Reshaping a nanobody against the arsenical resistance repressor ArsD

The starting design is a 113-residue nanobody (VHH) aimed at ArsD, the arsenical resistance operon trans-acting repressor of Desulfocurvibacter africanus. The model cannot place it reliably on the target, so its contacts are unknown. All structures and binding effects described here come from computation, not from measurement.

Target sequence: MPNVIIDLYIPHASCPCSPARNDPKADRFNTLLLDLKEQRPGLAYRVFALNTHFAMFKTNLQVAAVLRDEGHDALPLIFVEGELRFKGSYPVREELEAVLNERENTGRLGA

Starting nanobody: QVQLQESGGGLVQPGGSLRLSCAASGTIANSDYMGWYRQAPGKERELVASILFGRVTYYAESVEGRFTISRDNVKNTLYLQMNSLKPEDTAMYYCRDDDTGSWGQGTQVTVSS

Modelled complex:
């Protein structure tokens, strides 16, 4: 079964060392991803944050281009299988599931 | 090779403000990734603020809301505006071009009554 990889580029990864800076919307989305991963064994995700992976924001050319043009307000950036699907805010569950189901339907219909 | 020279440090009272400047020579115009770091005596050097592409900023928790990093591409200068200074902000402050790994020589900031 193919794996679906979600890549998140966010301003700040949650950390017990800095609880006042943790973003509730990011925490809620992370909880959504954990729940989806339990329901979808082929789902994986990676998190790149400015406080932990600053260099990745430059070396990923798609990320760099969006940030150079739009600045900080473009974050979060959320890629599904290498395609930028959401930016500037976290999707709700229904929006993310629609994207994941779109890929499943496309593969089934191509038969 | 990029040469970095900090200025603007000094002695200031708690609650005061300072603006640090980092003047660059050489090829800084292509640097997308720059930052300010600080080191107090007997402590490790720590990141204070970073700026990517002149637009995306990150701040250490201890300075967020009080410090502002910015960059003037015309003057080829990186700035750190420091407001509401506290004694714990006392340190040597360094400018860094994180693309090349170049450091400035540092400017001392001392906050005491």
């Amino acid at each position: 079964m193919p794996n679906v990889i979600i890549d998140l580029y966010i301003p700040h990864a949650s950390c017990p060392c800095s609880p006042a800076r943790n973003d509730p919307k990011a925490d809620r989305f992370n909880t959504l991803l954990l729940d989806l991963k339990e329901q979808r064994p082929g789902l994986a995700y990676r998190v790149f944050a400015l406080n932990t992976h600053f260099a990745m924001f430059k070396t990923n050319l798609q990320v760099a281009a969006v940030l150079r043009d739009e600045g900080h307000d473009a974050l979060p950036l959320i890629f599904v299988e290498g395609e930028l699907r959401f930016k500037g805010s976290y999707p709700v569950r229904e929006e993310l599931e629609a994207v994941l189901n779109e890929r499943e339907n496309t593969g089934r219909l191509g038969a | 090779q990029v040469q970095l020279q900090e200025s603007g440090g000094g002695l200031v009272q708690p609650g005061g403000s300072l603006r640090l400047s980092c003047a660059a020579s050489g090829t800084i115009a292509n640097s997308d990734y720059m930052g300010w770091y600080r080191q107090a005596p007997g402590k490790e050097r720590e990141l204070v603020a970073s700026i990517l592409f002149g637009r995306v900023t990150y701040y250490a928790e201890s300075v967020e809301g009080r410090f502002t990093i910015s960059r003037d591409n015309v003057k080829n200068t990186l700035y750190l505006q420091m407001n509401s200074l506290k004694p714990e902000d006392t340190a040597m402050y360094y400018c860094r071009d994180d693309d090349t790994g170049s450091w400035g020589q540092g400017t001392q900031v001392t906050v005491s009554s």

Residues are numbered sequentially along each chain, without an antibody numbering scheme. Every substitution is in the binder, and each mutant is built from and compared with the reference, the best design so far.

R55F+Y59G changes two CDR2 residues with no known partners. If this pair is introduced, binding is predicted to weaken. The mutant has no reliable placement either, so no contact explains the cost of trading a charge for a ring and stripping away a tyrosine side chain.

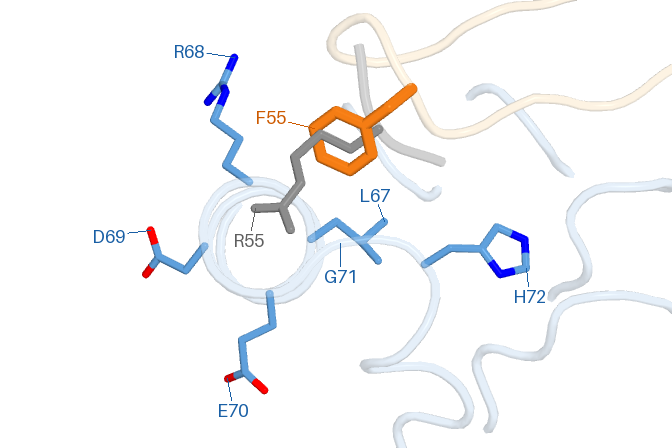
R55F (old side chain gray, new orange) with the target's Leu67 to His72 (blue). Only one of the repeated predictions is pictured each time, with dashes for its possible hydrogen bonds; a bond that most other predictions lack is treated as absent in the text.

D32L+R55K+Y58W removes an acid from CDR1 and, in CDR2, swaps one base for another and enlarges a ring, all at positions without established contacts. Within the binder, the change decreases predicted affinity. The docking remains uncertain.

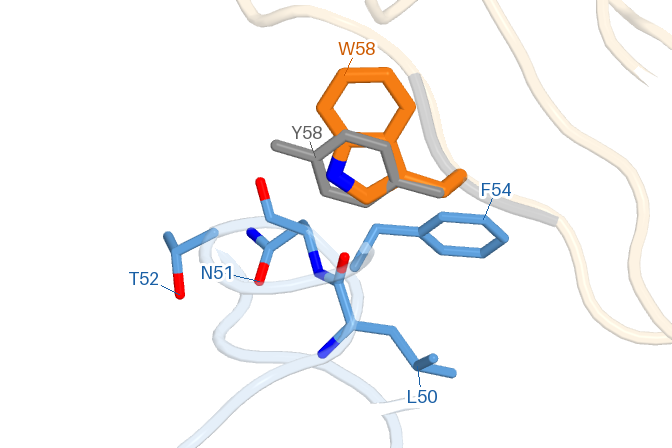
Y58W with the target's Leu50, Asn51 and Phe54, the old binder laid onto the new pose.

D32I+Y58F makes two of those positions more hydrophobic. From what the model says, it likely diminishes binding. No dependable interface appears, and the original residues stay.

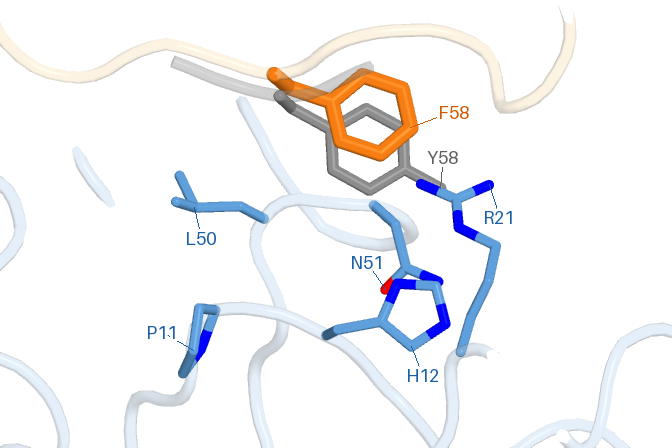
Y58F with the target's Pro11, His12, Arg21, Leu50 and Asn51.

Y33F+T57L takes a hydroxyl each from CDR1 and CDR2, where partners are likewise unknown. According to the structural model, it decreases binding, again without a settled pose to show why.

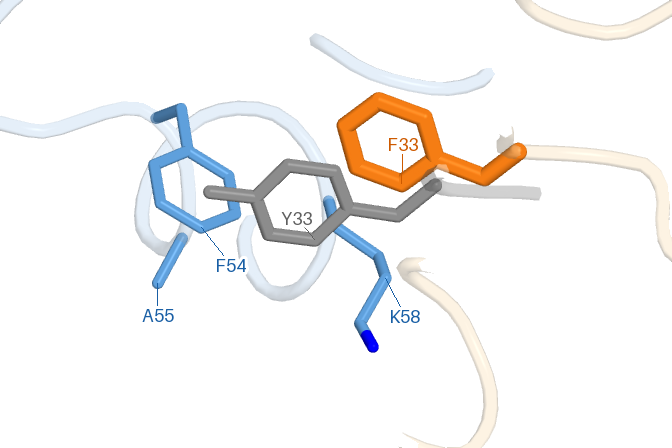
Y33F with the target's Phe54, Ala55 and Lys58.

F53Y+V56L+Y58F makes three conservative changes in the still unplaced CDR2. The resulting complex is predicted to hold together less tightly than the reference. Its geometry is too uncertain to interpret.

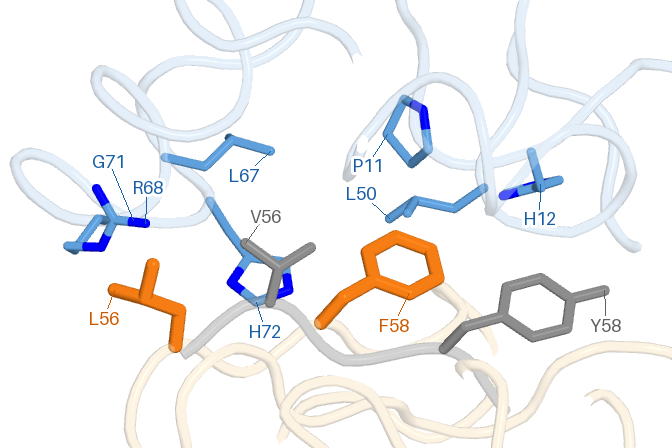
V56L and Y58F with the target's Leu50, Leu67, Arg68 and His72.

D32Y+Y33Q+R55L removes two charges and shifts an aromatic ring one position along CDR1. Its computed effect on binding is negative. Neither mutant nor reference offers trustworthy contacts to compare.

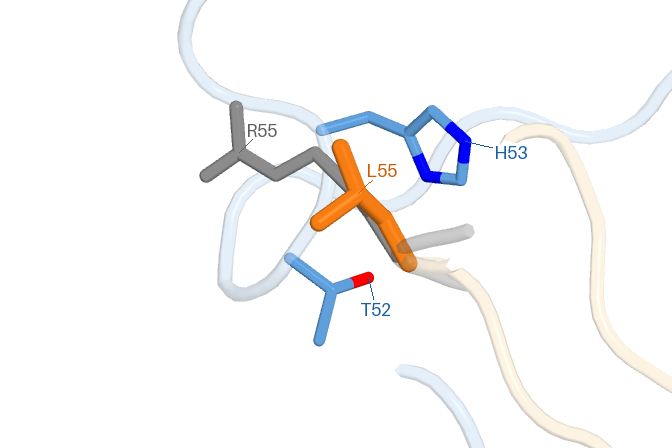
R55L with the target's Thr52 and His53, the old binder laid onto the new pose.

I51Y+T57Y puts large rings in place of two branched CDR2 side chains with no assigned partners. If these are introduced, binding is expected to weaken. The binder stays unplaced, and the starting design remains the reference.

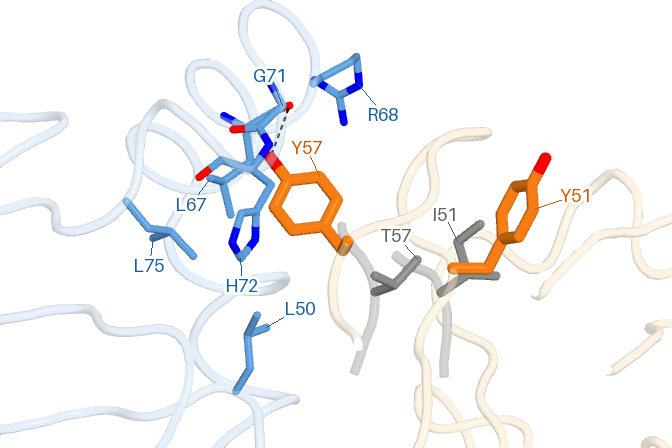
T57Y and I51Y with the target's Leu50, Leu67, Arg68 and His72.

I51D+T57A+Y58N gives those two positions an acid and a methyl group, and shrinks the neighboring tyrosine to an amide. Within the binder, this change greatly increases predicted affinity, and the mutant becomes the reference. A well-defined pose emerges: Asn58 rests against the target's Leu50 and Phe54, Ala57 grazes both, and Asp51 only brushes Phe54. Less bulk may let CDR2 settle against this hydrophobic patch, although no single substitution can take the credit.

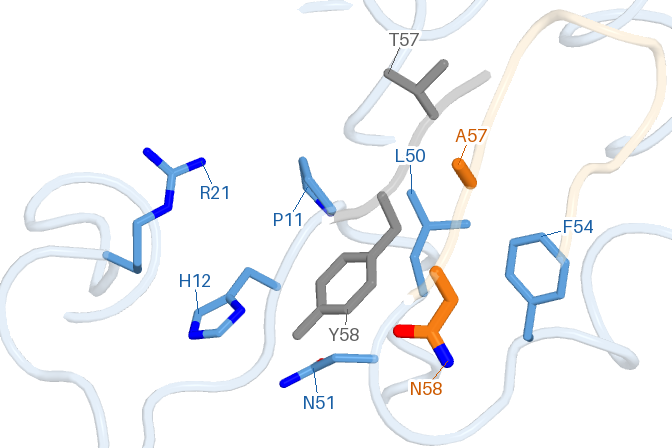
Y58N and T57A with the target's Leu50, Asn51 and Phe54.

Y33L+L52R+A57F alters Tyr33, which lies against the target's Phe54 and Lys58; Leu52, which meets those two and the target's Phe57; and the lightly touching Ala57. From what the model says, it likely diminishes binding severely. The defined pose is lost. Arginine would bring a positive charge among aromatic rings and beside a lysine, while phenylalanine may crowd the binder's position 57.

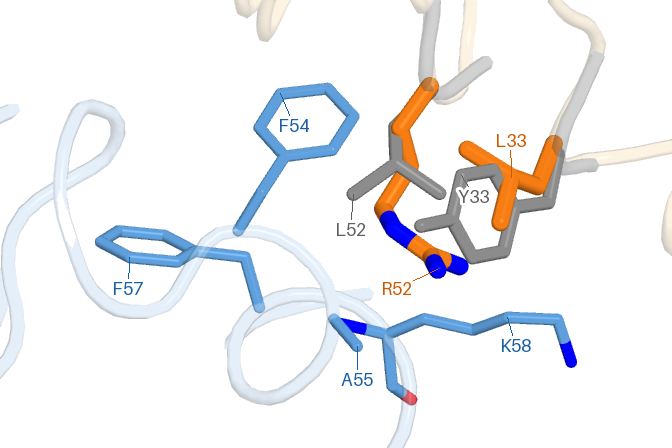
L52R and Y33L with the target's Phe54, Phe57 and Lys58, the variant laid onto the earlier pose.

Y33L+R55V pairs the same Tyr33 substitution with a change at Arg55, which hydrogen-bonds to the backbone of the target's Arg68, Asp69 and Glu70 and leans on its Gly71. According to the structural model, the pair decreases binding. Leu33 keeps the target's Phe54 but loses Lys58, and Val55 touches the target's Leu67 and Gly71 without the hydrogen bonds. Arginine probably suits this spot because backbone carbonyls at a helix end welcome a positively charged donor. The pose survives, suggesting that Y33L alone does not explain the previous collapse.

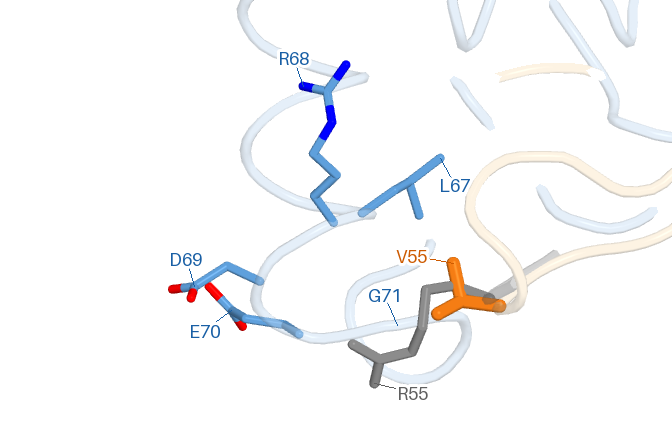
R55V with the target's Leu67 to Gly71.

D51I+L52F+N58Y restores two starting residues and enlarges Leu52. All three positions touch the target's Phe54 in the reference, Asp51 only faintly. This complex is predicted to be far less tight than the reference. Its placement becomes unreliable, consistent with limited room around that ring.

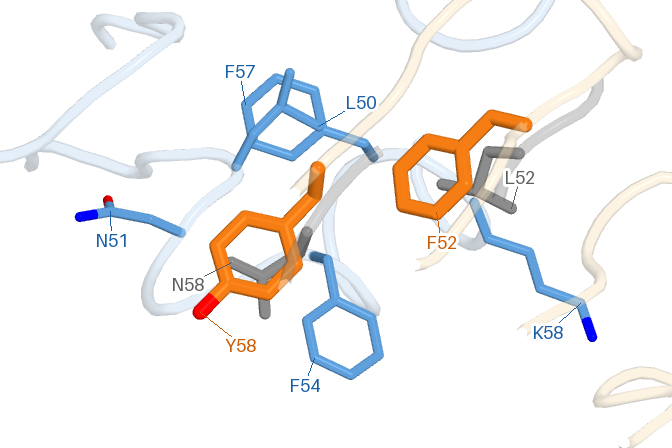
L52F and N58Y with the target's Leu50, Phe54, Phe57 and Lys58.

S50Y+D99F replaces Ser50, another neighbor of the target's Phe54, and Asp99 in CDR3, which forms a salt bridge with the target's Lys58. The modelled effect on binding is strongly negative, and no clear pose remains. Phenylalanine cannot make that salt bridge, and tyrosine may be too large for the serine's place.

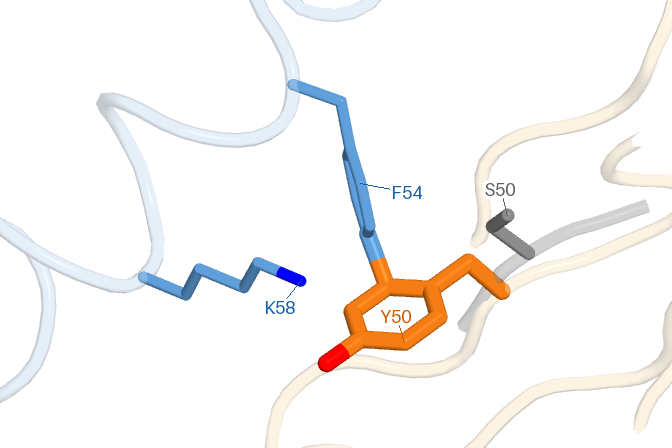
S50Y with the target's Phe54 and Lys58.

F53W+R55I changes Phe53, which nestles against the target's Lys58, Ala64, Leu67 and Arg68, along with the backbone-binding Arg55. If both are introduced, binding is predicted to weaken sharply. The model no longer settles on an interface. Isoleucine has no side-chain hydrogen-bond donor, and tryptophan may overfill the space against the helix.

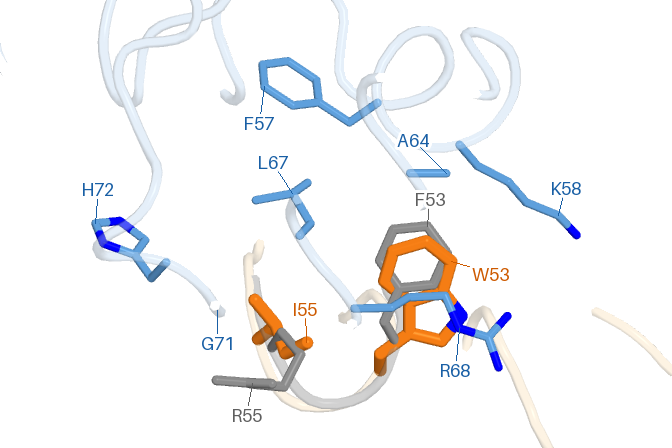
F53W and R55I with the target's Lys58, Ala64, Leu67, Arg68 and Gly71.

D51T+G101D alters Asp51, at the fringe of the target's Phe54, and Gly101 in CDR3, which has no consistent partner. Within the binder, the change increases predicted affinity, and both substitutions are carried forward. Thr51 still only brushes that ring and Asp101 finds no lasting contact, but the binder's Tyr33 now reaches the target's Ala55. The benefit may be indirect, through loop shape; the contacts do not settle it.

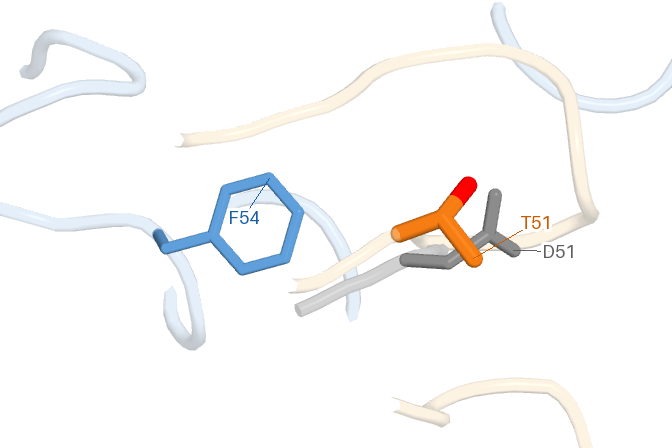
D51T with the target's Phe54.

Y33F+F53R changes two aromatics: Tyr33, now against the target's Phe54 and Ala55, and Phe53, against its Lys58, Ala64, Leu67 and Arg68. From what the model says, this likely diminishes binding greatly. The docking becomes uncertain. An arginine between two basic target residues is a plausible cause, though the lost tyrosine hydroxyl could contribute.

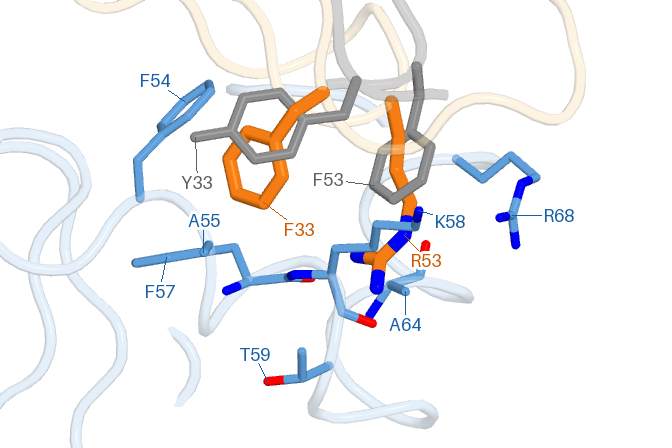
Y33F and F53R with the target's Phe54, Lys58, Ala64 and Arg68, the variant laid onto the earlier pose.

S50Q+D98F lengthens Ser50, beside the target's Phe54, and replaces Asp98, a CDR3 residue without a regular partner. According to the structural model, it increases binding, making this mutant the reference. Gln50 keeps the ring contact, Phe98 makes no persistent contact, and the binder's Asn58 regains its touch on the target's Leu50. A flexible, neutral amide may fit well alongside the ring, but the two substitutions' effects cannot be separated.

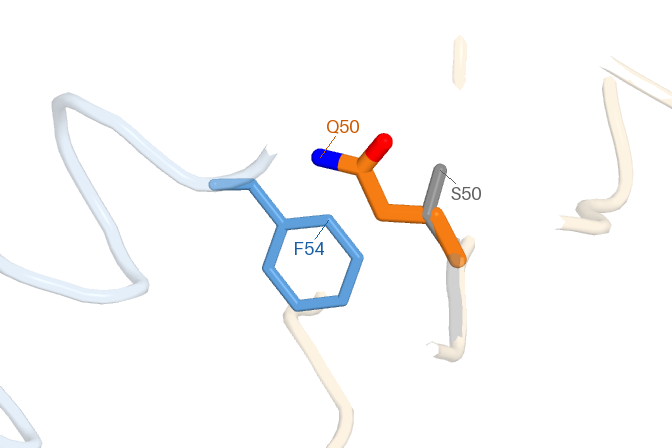
S50Q with the target's Phe54.

Y33R+Q50P replaces two residues lying against the target's Phe54, of which Tyr33 also meets the target's Ala55. The complex is expected to be much less tight than the reference. It has no dependable pose. Proline may distort the binder's strand, and arginine would add positive charge near the target's Lys58.

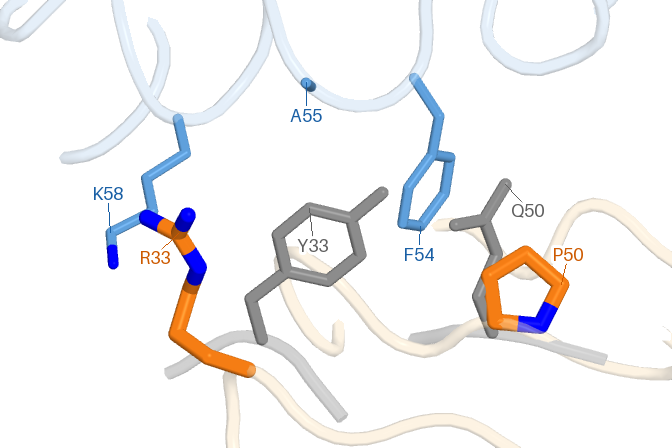
Y33R and Q50P with the target's Phe54, Ala55 and Lys58, the variant laid onto the earlier pose.

Q50K+T51Q changes Gln50, in contact with the target's Phe54, and Thr51, which skims it. The predicted effect on binding is strongly negative. Both new residues keep those contacts, but others shift. The binder's Val56 loses the target's Phe54, Asn58 loses Leu50, Tyr33 exchanges Ala55 for Lys58, and Arg55 gains packing against Glu70. The added charge or the longer side chain at position 51 may push CDR2 off the hydrophobic patch.

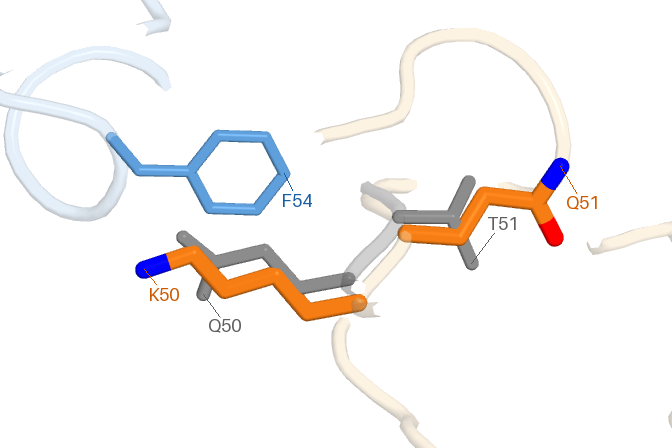
Q50K and T51Q with the target's Phe54.

D32E+F53L lengthens Asp32, salt-bridged to the target's Arg68, and shrinks Phe53, which covers the target's Ala64, Leu67 and Arg68. If these are introduced, binding is predicted to weaken greatly. Glu32 keeps the bridge and also touches the target's Lys58, but Leu53 no longer reaches Leu67. The binder's Arg55 loses its hydrogen bond to the target's Asp69, and Asn58 loses the target's Leu50. Leucine probably underfills the site, though the longer acid could also shift the loops.

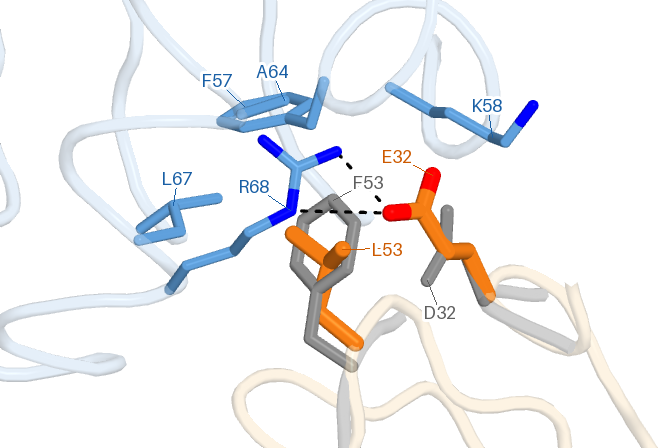
F53L and D32E with the target's Lys58, Ala64, Leu67 and Arg68.

The best design overall carries S50Q+I51T+T57A+Y58N+D98F+G101D. It has a confidently modelled interface and is predicted to bind far better than the starting nanobody.

Final sequence: QVQLQESGGGLVQPGGSLRLSCAASGTIANSDYMGWYRQAPGKERELVAQTLFGRVANYAESVEGRFTISRDNVKNTLYLQMNSLKPEDTAMYYCRDFDTDSWGQGTQVTVSS

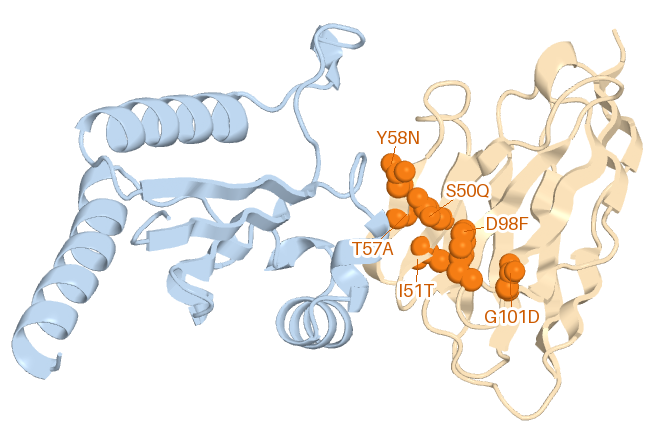
The whole final complex, with the target pale blue, the binder pale orange and side chains that differ from the start as orange spheres.

The predictions favor a binder that surrounds the target's Phe54 with closely fitting, uncharged side chains: Tyr33, Gln50, Leu52, Val56 and Asn58. Leu52 extends this packing to the target's Phe57 and Lys58, and Val56 to its Leu50, Leu67 and His72. Compact residues suit the binder's positions 51 and 57. Position 53 favors phenylalanine against the target's Ala64, Leu67 and Arg68. Position 55 favors arginine, whose side chain bonds to the backbone of the target's Arg68 to Glu70 while its own backbone pairs with the target's His72.

Around this core, acids meet the target's basic residues: the binder's Asp32 pairs with Arg68, Asp99 with Lys58, and framework Glu64 with Arg21. The binder's framework Glu61 adds a hydrogen bond to the target's Ser18.

The predictions disfavor large rings at binder positions 50, 51, 52, 57 and 58, positive charges at 33, 50, 52 and 53, proline at 50, and the loss of Phe53, Arg55 or Asp99. Because every mutant combines substitutions, these preferences are inferences from groups of changes.